# Mutating a nanobody against the SEA domain of transmembrane protease serine 11A

The target is the SEA domain of human transmembrane protease serine 11A: KKEYYHGSFKILDPQINNNFGQSNTYQLKDLRETTENLVDEIFIDSAWKKNYIKNQVVRLTPEEDGVKVDVIMVFQFPSTEQRAVREKKIQSILNQKIRNLRALPINASSVQVNAMSS

The starting nanobody, numbered sequentially along its chain, is: QVQLQESGGGLVQPGGSLRLSCAASGFTSKIYLMSWVRQAPGEGREWVSDIYWYGSLTFYADSVKGRFTIARDNVKNTLYLLMDSLKSDDTAVYYCARVDLNVSGGGNDYNHWGQGTQVTVSS

Co-folded model of the target and the binder:
Amino acid sequence: KKEYYHGSFKILDPQINNNFGQSNTYQLKDLRETTENLVDEIFIDSAWKKNYIKNQVVRLTPEEDGVKVDVIMVFQFPSTEQRAVREKKIQSILNQKIRNLRALPINASSVQVNAMSS
Amino acid sequence: QVQLQESGGGLVQPGGSLRLSCAASGFTSKIYLMSWVRQAPGEGREWVSDIYWYGSLTFYADSVKGRFTIARDNVKNTLYLLMDSLKSDDTAVYYCARVDLNVSGGGNDYNHWGQGTQVTVSS
């Protein structure tokens, strides 16, 4: 059965008002595509490789100290009975992989994952 | 054919200033971290400064804070290190280095290095 999870995290930029949407700093297509590839790699390199299907970045929002990324992640599991446990595990995987990134400065405390209604 | 090429090194007296440049070419990734890293004779490599691709988030080693400034010009694809109040301890080969966001697995270590430029601070 397909299960959908909303994830969010913030890419740090203290000067976001000057940078967001500019062709020589933030190109939204590049950031979206690169972030989607990163999320793919995170789950393909995890114990849930066989359950992971795909993700899509659905929103990039400028905020006070960076860009909030909203992503929908899609997994396949035998049943939906353990969604709360899976939600916590997905968040743990994201936190663990994201805190070690050097090229994308993500606020590790900003990572949130919530199961979605199917 | 990605390439990083440093320039601007030289001999300078203590208290002097230099500006190093690092020209980048051939890169297609738009999400990256650039660093200056230096190596004194007989020493390991020492991280000096970081700047992210959007230019507003920078970090410095304690040994250079207040004296060195990292900057970049996105139009020219050039990274700079402005070095003021130079000391003999700053004598080293200075490298620019780049971390691209890794989408294929592996580490998040520097995956591209320049050739280095010599800075010598001597009276």

All structures and outcomes here are computed rather than measured, with each effect judged at a predicted interface.

## 1. What does p.Tyr32Phe + p.Val103Arg do?

The variant ranks about level with the starting design, which remains the baseline. The mutations remove a hydroxyl from the binder's CDR1 loop and add a positive charge to CDR3. Neither design can be placed reliably on the target, so there are no contacts to compare.

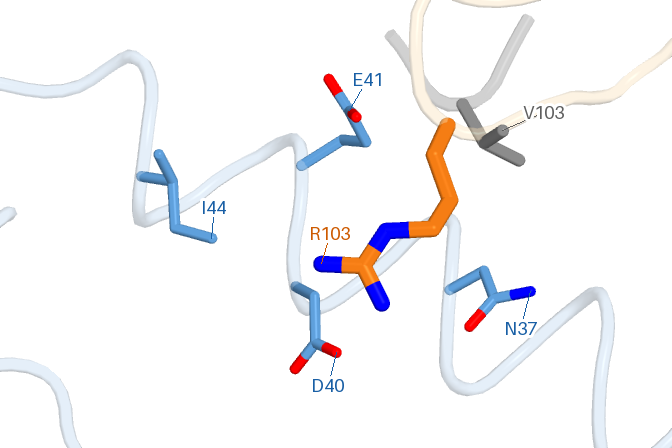
Close-up of p.Val103Arg, with the old side chain in gray, the new one in orange and target Asn37, Asp40, Glu41 and Ile44 in blue. These views use one predicted model apiece and draw its polar contacts as dashes; the text counts only contacts that most of the models share.

## 2. How does p.Asn108Gly fare?

It ranks worse and is dropped. Glycine removes an amide side chain from CDR3 and gives the backbone more freedom. With the docking uncertain both before and after, contacts cannot explain the loss.

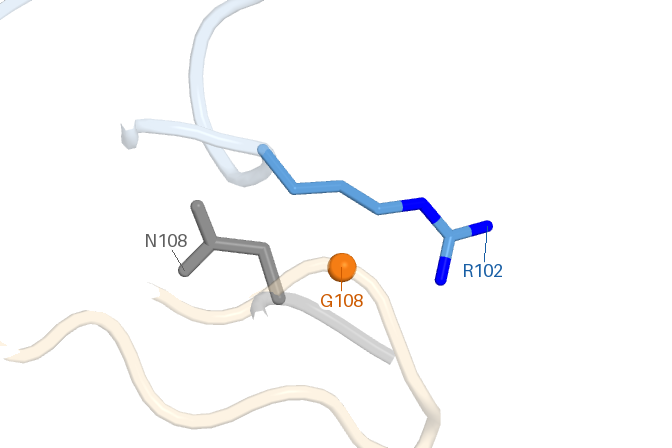
The p.Asn108Gly mutation with target Arg102.

## 3. What comes of p.Leu33Met + p.Tyr52Phe?

The predicted effect is negative. A branched CDR1 side chain becomes a longer, more flexible one, and a CDR2 ring loses its hydroxyl. There is still no trustworthy complex to interpret, and the starting design stays the baseline.

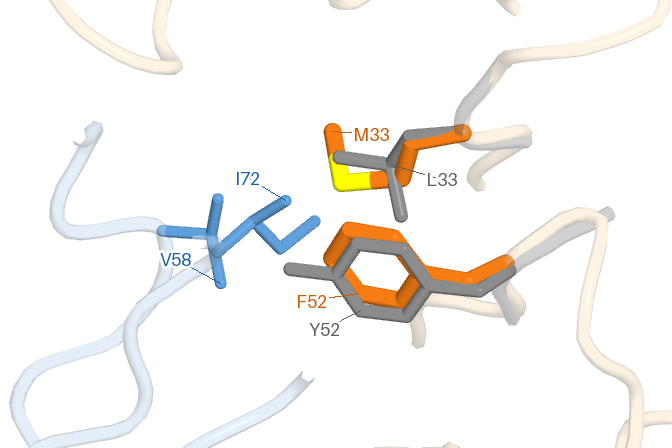
The p.Tyr52Phe and p.Leu33Met mutations with target Val58 and Ile72.

## 4. What about p.Leu33Met + p.Tyr52Phe + p.Leu101Pro + p.Asn108Gly?

This is a large predicted gain, and all four mutations enter the baseline. The binder now has a credible position on the target. Its Met33 packs against target Arg102, its Phe52 against target Pro105, and its Pro101 against target Ala103 and the helix residues Thr34 and Leu38. Binder Gly108 only grazes target Asn100 and Arg102.

Proline offers a compact nonpolar surface and may steady CDR3. It is also the only mutation not tried before, but it cannot take sole credit, because the other three have never been tested together without it. Mutations that rank worse in one setting can belong to a much better combination.

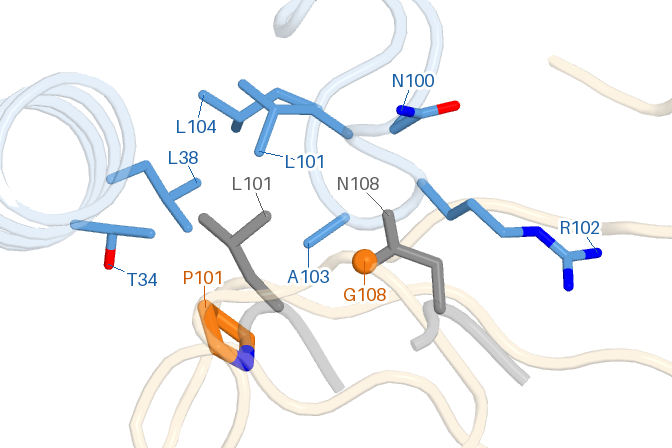
The p.Leu101Pro and p.Asn108Gly mutations with target Thr34, Leu38 and Asn100 through Leu104.

## 5. What is the effect of p.Pro101Ser?

The ranking hardly moves, and the baseline keeps proline. Serine still meets target Leu38 but gives up Thr34 and Ala103, and binder Asp50 loses its salt bridge to target Arg102.

CDR2 may compensate: binder Phe52 gains packing with target Leu104, binder Tyr54 does so with target Tyr26, and binder Trp53 forms a hydrogen bond to the target backbone at Thr25. Proline's rigidity is evidently dispensable here.

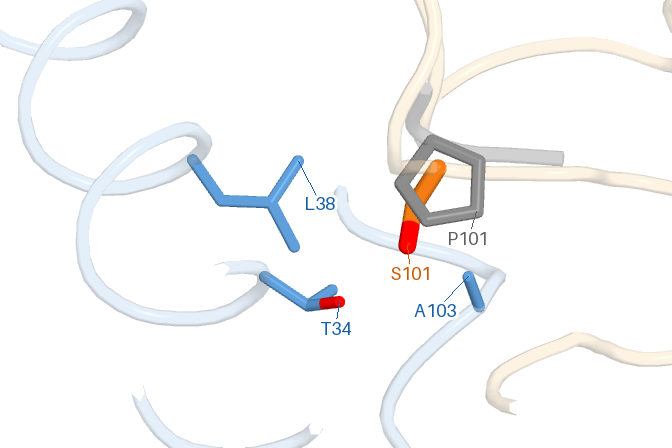
The p.Pro101Ser mutation with target Thr34, Leu38 and Ala103.

## 6. Where does p.Lys30Tyr + p.Leu57Phe rank?

It ranks far worse, with no dependable docking. In the baseline, binder Lys30 lies against target Tyr26 and Asp30, while binder Leu57 rests on target Pro14 and Pro105. Tyrosine removes a positive charge beside an acid, and phenylalanine may fit the prolines less well than leucine does. Either change could be responsible.

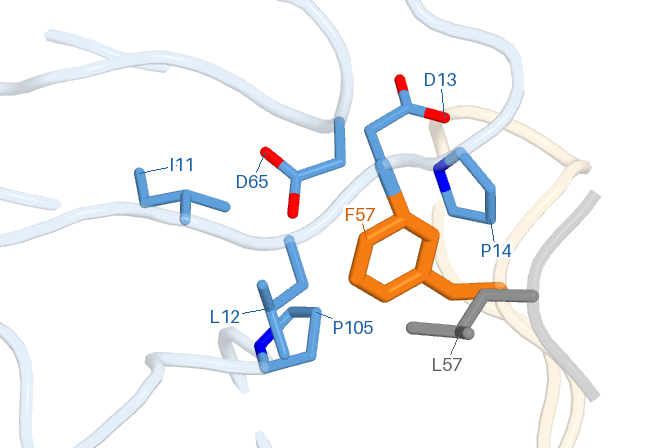
The p.Leu57Phe mutation with target Ile11 through Pro14, Asp65 and Pro105.

## 7. What happens with p.Gly108Asn + p.Asp109Val?

The variant is expected to be a much weaker binder, and its placement becomes uncertain. Binder Gly108 and Asp109 only brush the target around Arg102 in the baseline, so their direct contacts explain little. Replacing a flexible residue and a charged one together may alter the shape of CDR3.

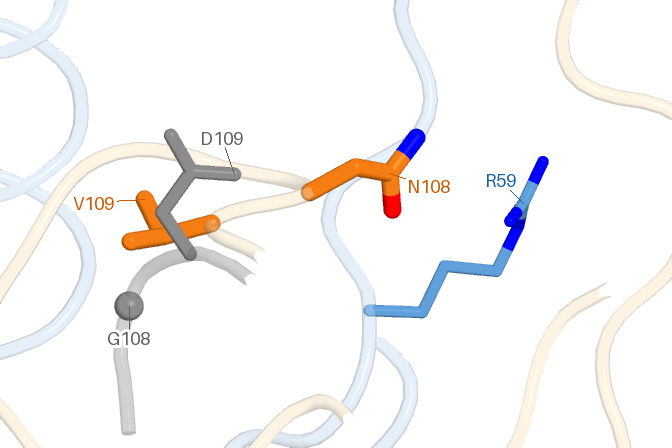
The p.Gly108Asn and p.Asp109Val mutations with target Arg59.

## 8. How does p.Tyr32Trp compare?

The predicted effect is neutral, and tyrosine stays. Binder Tyr32 has only a glancing contact with target Ala103, and the larger tryptophan finds no lasting partner.

Changes elsewhere appear to cancel. Binder Tyr54 gains packing with target Pro14 and Tyr26, and the binder's Gly108 backbone hydrogen-bonds to target Arg102. In exchange, binder Lys30, Asp50 and Ser56 lose their respective interactions with target Asp30, Arg102 and Asp13.

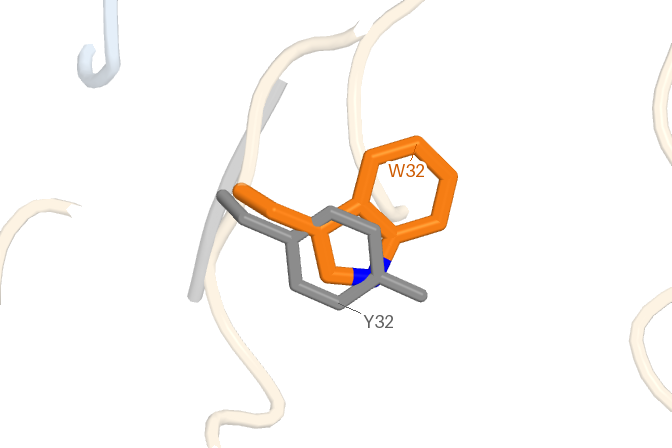
Close-up of the binder's p.Tyr32Trp mutation.

## 9. What does p.Ile31Arg + p.Phe52Arg + p.Pro101Val + p.Gly108Tyr bring?

It brings a large predicted loss and leaves no reliable complex. In the baseline, binder Ile31 packs against Asp30, Leu31 and Thr34 of the target helix, and binder Phe52 against target Pro105. Long, charged arginines probably suit this largely nonpolar packing poorly, even with an acid nearby. The CDR3 mutations may also contribute, since they alter another helix contact and put a bulky ring in place of glycine.

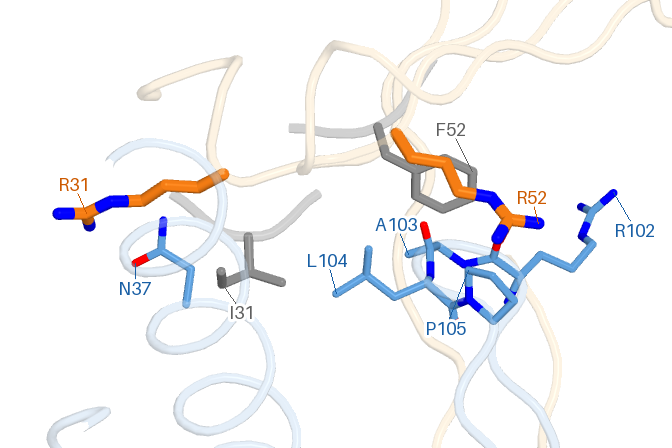
The p.Phe52Arg and p.Ile31Arg mutations with target Asn37 and Arg102 through Pro105.

## 10. What follows from p.Met33Arg?

This single mutation ranks far worse, and the binder no longer docks convincingly. Its Met33 normally offers a neutral, pliable surface to target Arg102. Arginine would set one positive charge against another, so repulsion is a plausible cause, perhaps along with crowding.

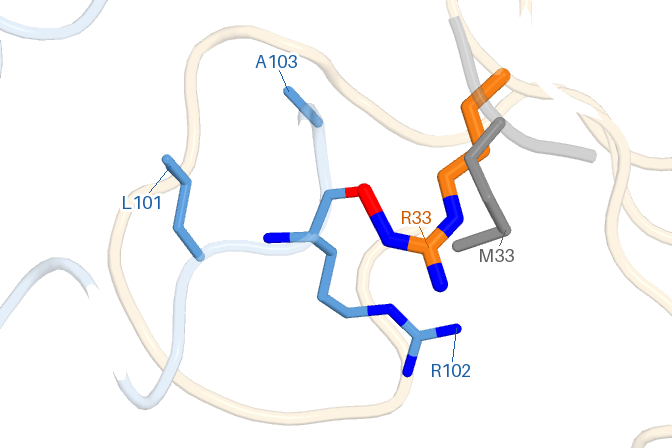
The p.Met33Arg mutation with target Leu101, Arg102 and Ala103.

## 11. How does p.Lys30Tyr + p.Ile31Asn + p.Trp53Ala + p.Tyr110Gln fare?

The predicted effect is strongly negative, and the binding position is unresolved. In the baseline, binder Trp53 covers target Leu31, Leu104 and Pro105, while binder Tyr110 both packs against and hydrogen-bonds to target Arg102. The variant removes these rings and also changes the CDR1 residues facing the target helix. Lost packing is a likely cause, though no single mutation can be blamed.

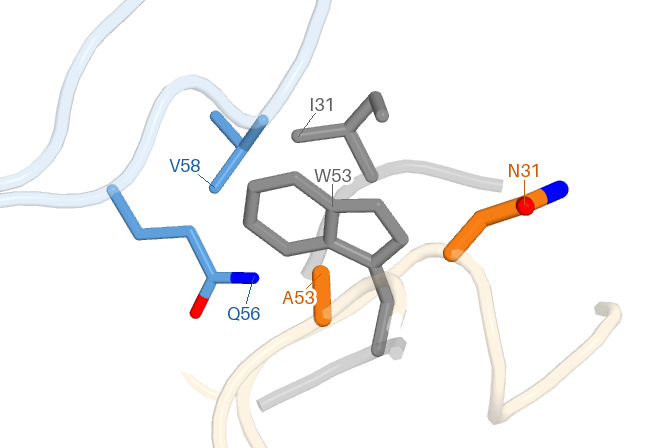
The p.Trp53Ala and p.Ile31Asn mutations with target Gln56 and Val58.

## 12. What comes of p.Lys30Arg + p.Trp53Ser + p.Asn102Ser + p.Gly108Asn?

It roughly ties with the baseline and is not carried forward. Binder Arg30 keeps lysine's packing and adds a salt bridge to target Asp30. Binder Ser53 loses the tryptophan's contacts, and binder Ser102 loses a hydrogen bond to target Asn37. The binder's position 108 remains peripheral, so asparagine is tolerable there in this combination.

Binder Ile31 and Phe52 now reach target Leu104, possibly covering for the missing ring. Binder Tyr54 trades its hydrogen bond to the target's Leu12 backbone for packing with target Ile11, while binder Asp50 and Ser56 lose their polar links to target Arg102 and Asp13.

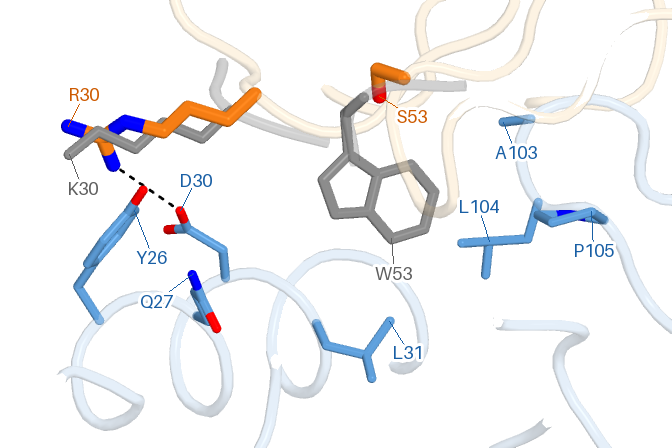
The p.Lys30Arg and p.Trp53Ser mutations with target residues including Tyr26, Asp30, Leu31, Leu104 and Pro105.

## 13. What is the effect of p.Met34Asp + p.Asn102Ser?

The pair ranks better and joins the baseline. Binder position 34 has no consistent contact with the target as either residue, and binder Ser102 gives up asparagine's hydrogen bond to target Asn37. The mutated residues' own contacts therefore do not explain the gain.

The benefit may be indirect. Binder Phe52 gains target Leu104, binder Tyr54 gains target Tyr26, and binder Trp53 leaves target Pro105 while hydrogen-bonding to the target's Thr25 backbone. The same new contacts appear in variant 5 without a gain, however, so they are at most a partial explanation.

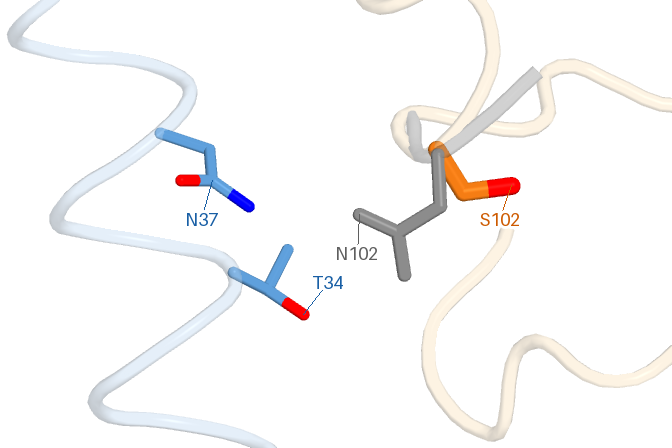
The p.Asn102Ser mutation with target Thr34 and Asn37.

## 14. Where does p.Phe52Met + p.Val99Gln rank?

It ranks far worse than the new baseline and cannot be placed with confidence. Both original residues lean on the same target loop: binder Phe52 on its Ala103, Leu104 and Pro105, and binder Val99 on its Arg102 and Ala103. Swapping a flat ring for a flexible chain, and a small hydrophobic group for a polar amide, probably disrupts that fit.

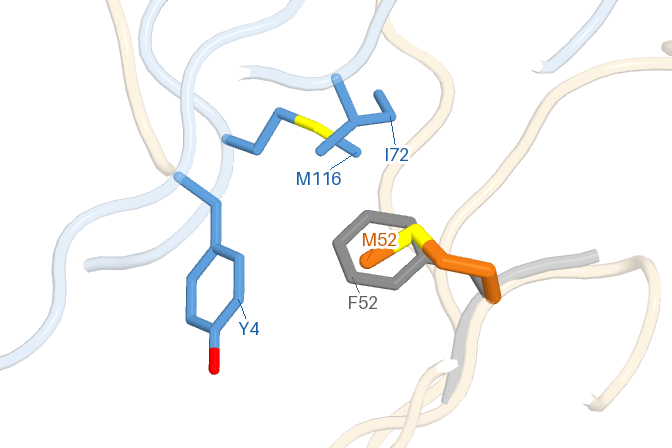
The p.Phe52Met mutation with target Tyr4, Ile72 and Met116.

## 15. What does p.Ser56His do?

There is no clear predicted gain or loss, so serine stays. Binder Ser56 hydrogen-bonds to target Asp13 and Asn19 and packs against Gln15, whereas histidine keeps only the packing. Its neighbors adjust too, with binder Trp53 and Tyr54 exchanging contacts around target Thr25 and Tyr26 for target Pro105 and Pro14. The serine's hydrogen bonds appear to be replaceable.

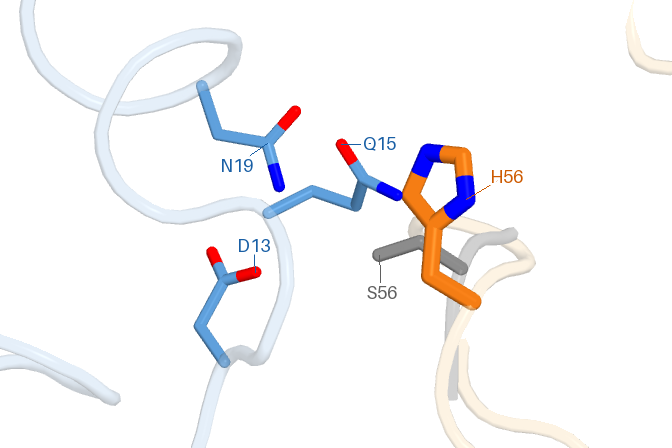
The p.Ser56His mutation with target Asp13, Gln15 and Asn19.

## 16. What happens with p.Tyr32Leu?

The result is a large predicted loss, with no trustworthy docking. The faint contact between binder Tyr32 and target Ala103 does not account for it. Tryptophan is neutral here, as is phenylalanine in a paired mutation of the poorly placed starting design. An aromatic ring may therefore be needed to support the binder's own loops.

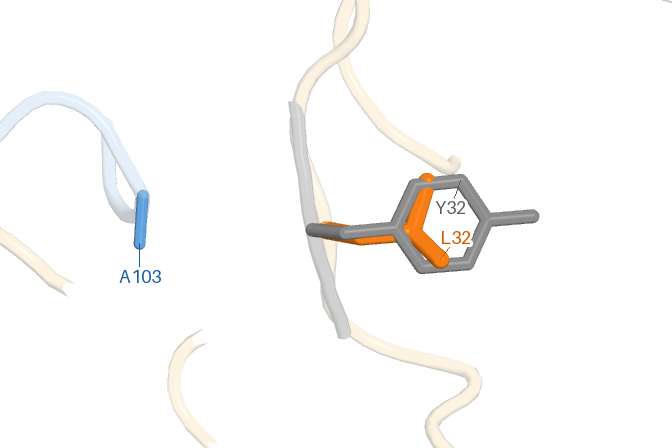
The p.Tyr32Leu mutation with target Ala103.

## 17. What about p.Ile31Asn + p.Ser35Tyr + p.Trp53Asn + p.Gly108Ser?

This variant is expected to be a far weaker binder, and it is modelled in a different position. Binder residue 31 leaves the target helix for target Met116 and Ser117. Binder Tyr35 meets target Arg59, binder Ser108 skims target Gln56, and binder Asn53 has no stable partner.

In the baseline, binder Ile31 and Trp53 both cover target Leu31. Turning both into polar amides may undermine the original site, though their effects are not separated from those of the other mutations.

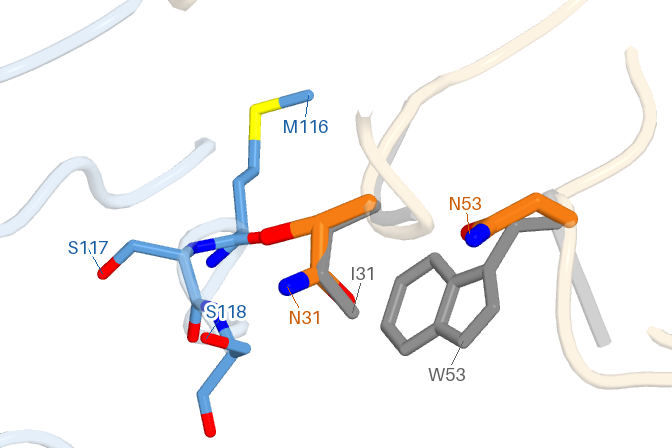
The p.Ile31Asn and p.Trp53Asn mutations with target Met116, Ser117 and Ser118.

## 18. How does p.Tyr54His compare?

The predicted effect is positive, and His54 enters the baseline. Like tyrosine, histidine hydrogen-bonds to the target's Leu12 backbone and packs against target Asp13 and Tyr26, but it no longer contacts Thr25. The neighboring binder Trp53 now packs against target Thr25 and regains Pro105. The smaller ring may preserve the useful polar contact while giving tryptophan room to settle.

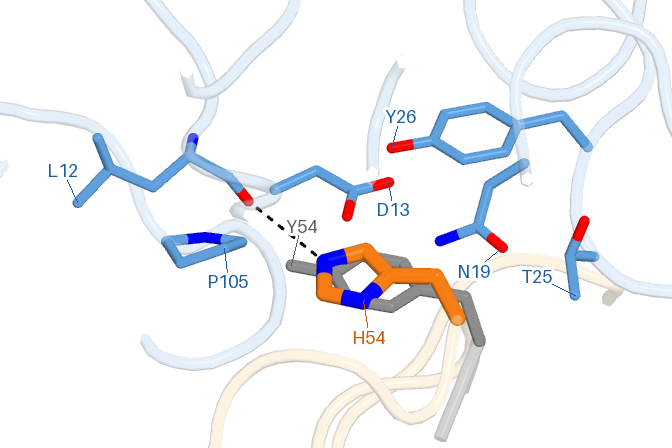
The p.Tyr54His mutation with target Leu12, Asp13, Asn19, Thr25, Tyr26 and Pro105.

## 19. What does p.Asp50Ile + p.Trp53Thr + p.Gly107Tyr + p.Gly108Thr bring?

The variant ranks far worse and has no convincing placement. Threonine cannot match the broad surface of binder Trp53. Binder Gly107 makes backbone-to-backbone hydrogen bonds with target Arg102 and Ala103, a close approach that tyrosine might obstruct. Binder Asp50 and Gly108 touch the target only lightly, but their replacements may contribute as well.

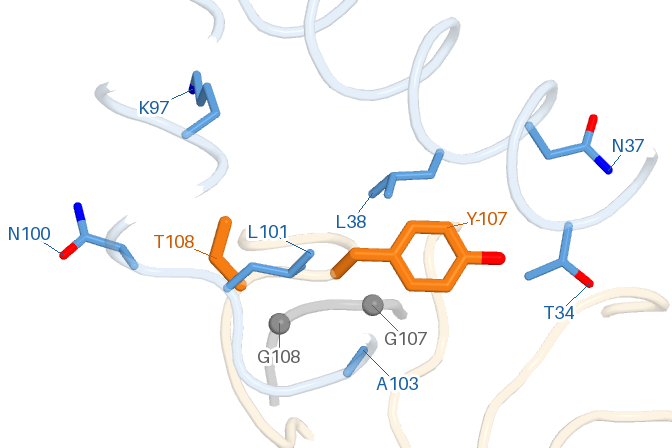
The p.Gly107Tyr and p.Gly108Thr mutations with target residues including Thr34, Asn37, Leu38, Asn100 and Ala103.

## What the predictions favor for this target

The best design overall is variant 18: QVQLQESGGGLVQPGGSLRLSCAASGFTSKIYMDSWVRQAPGEGREWVSDIFWHGSLTFYADSVKGRFTIARDNVKNTLYLLMDSLKSDDTAVYYCARVDPSVSGGGGDYNHWGQGTQVTVSS

It carries p.Leu33Met + p.Met34Asp + p.Tyr52Phe + p.Tyr54His + p.Leu101Pro + p.Asn102Ser + p.Asn108Gly, ranks far better than the start and has a confidently predicted interface.

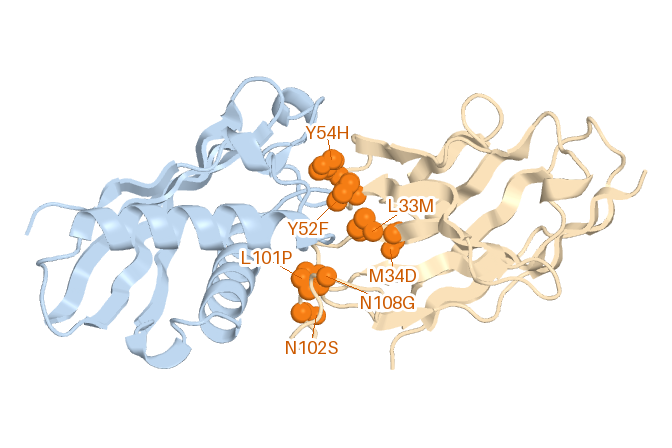
The whole final complex, with the target in pale blue, the binder in pale orange and side chains that differ from the start as orange spheres.

The predictions favor uncharged, mostly nonpolar side chains around the target loop from Arg102 to Pro105. Binder Met33, Val99 and Tyr110 surround the arginine, the rings of binder Phe52 and Trp53 cover the rest, and binder Gly107 pairs with the loop's backbone. Along the target helix, they favor compact packing from binder Ile31 and Pro101, with lysine or arginine at binder position 30 beside target Asp30. The binder's Gly105 backbone adds a hydrogen bond to target Glu41.

Near target Leu12 and Asp13, histidine is preferred to tyrosine at binder position 54, with binder Ser56 supplying hydrogen bonds and binder Leu57 resting on the target's prolines. There is some latitude at binder positions 56 and 101, and even Trp53 is replaceable in one combination.

The clearest things to avoid in the binder are arginine at 33 and leucine in place of the ring at 32. Combined mutations also argue, less directly, against polar or charged residues at 31 and 99, losing the ring at 52, and bulky side chains at 107 and 108.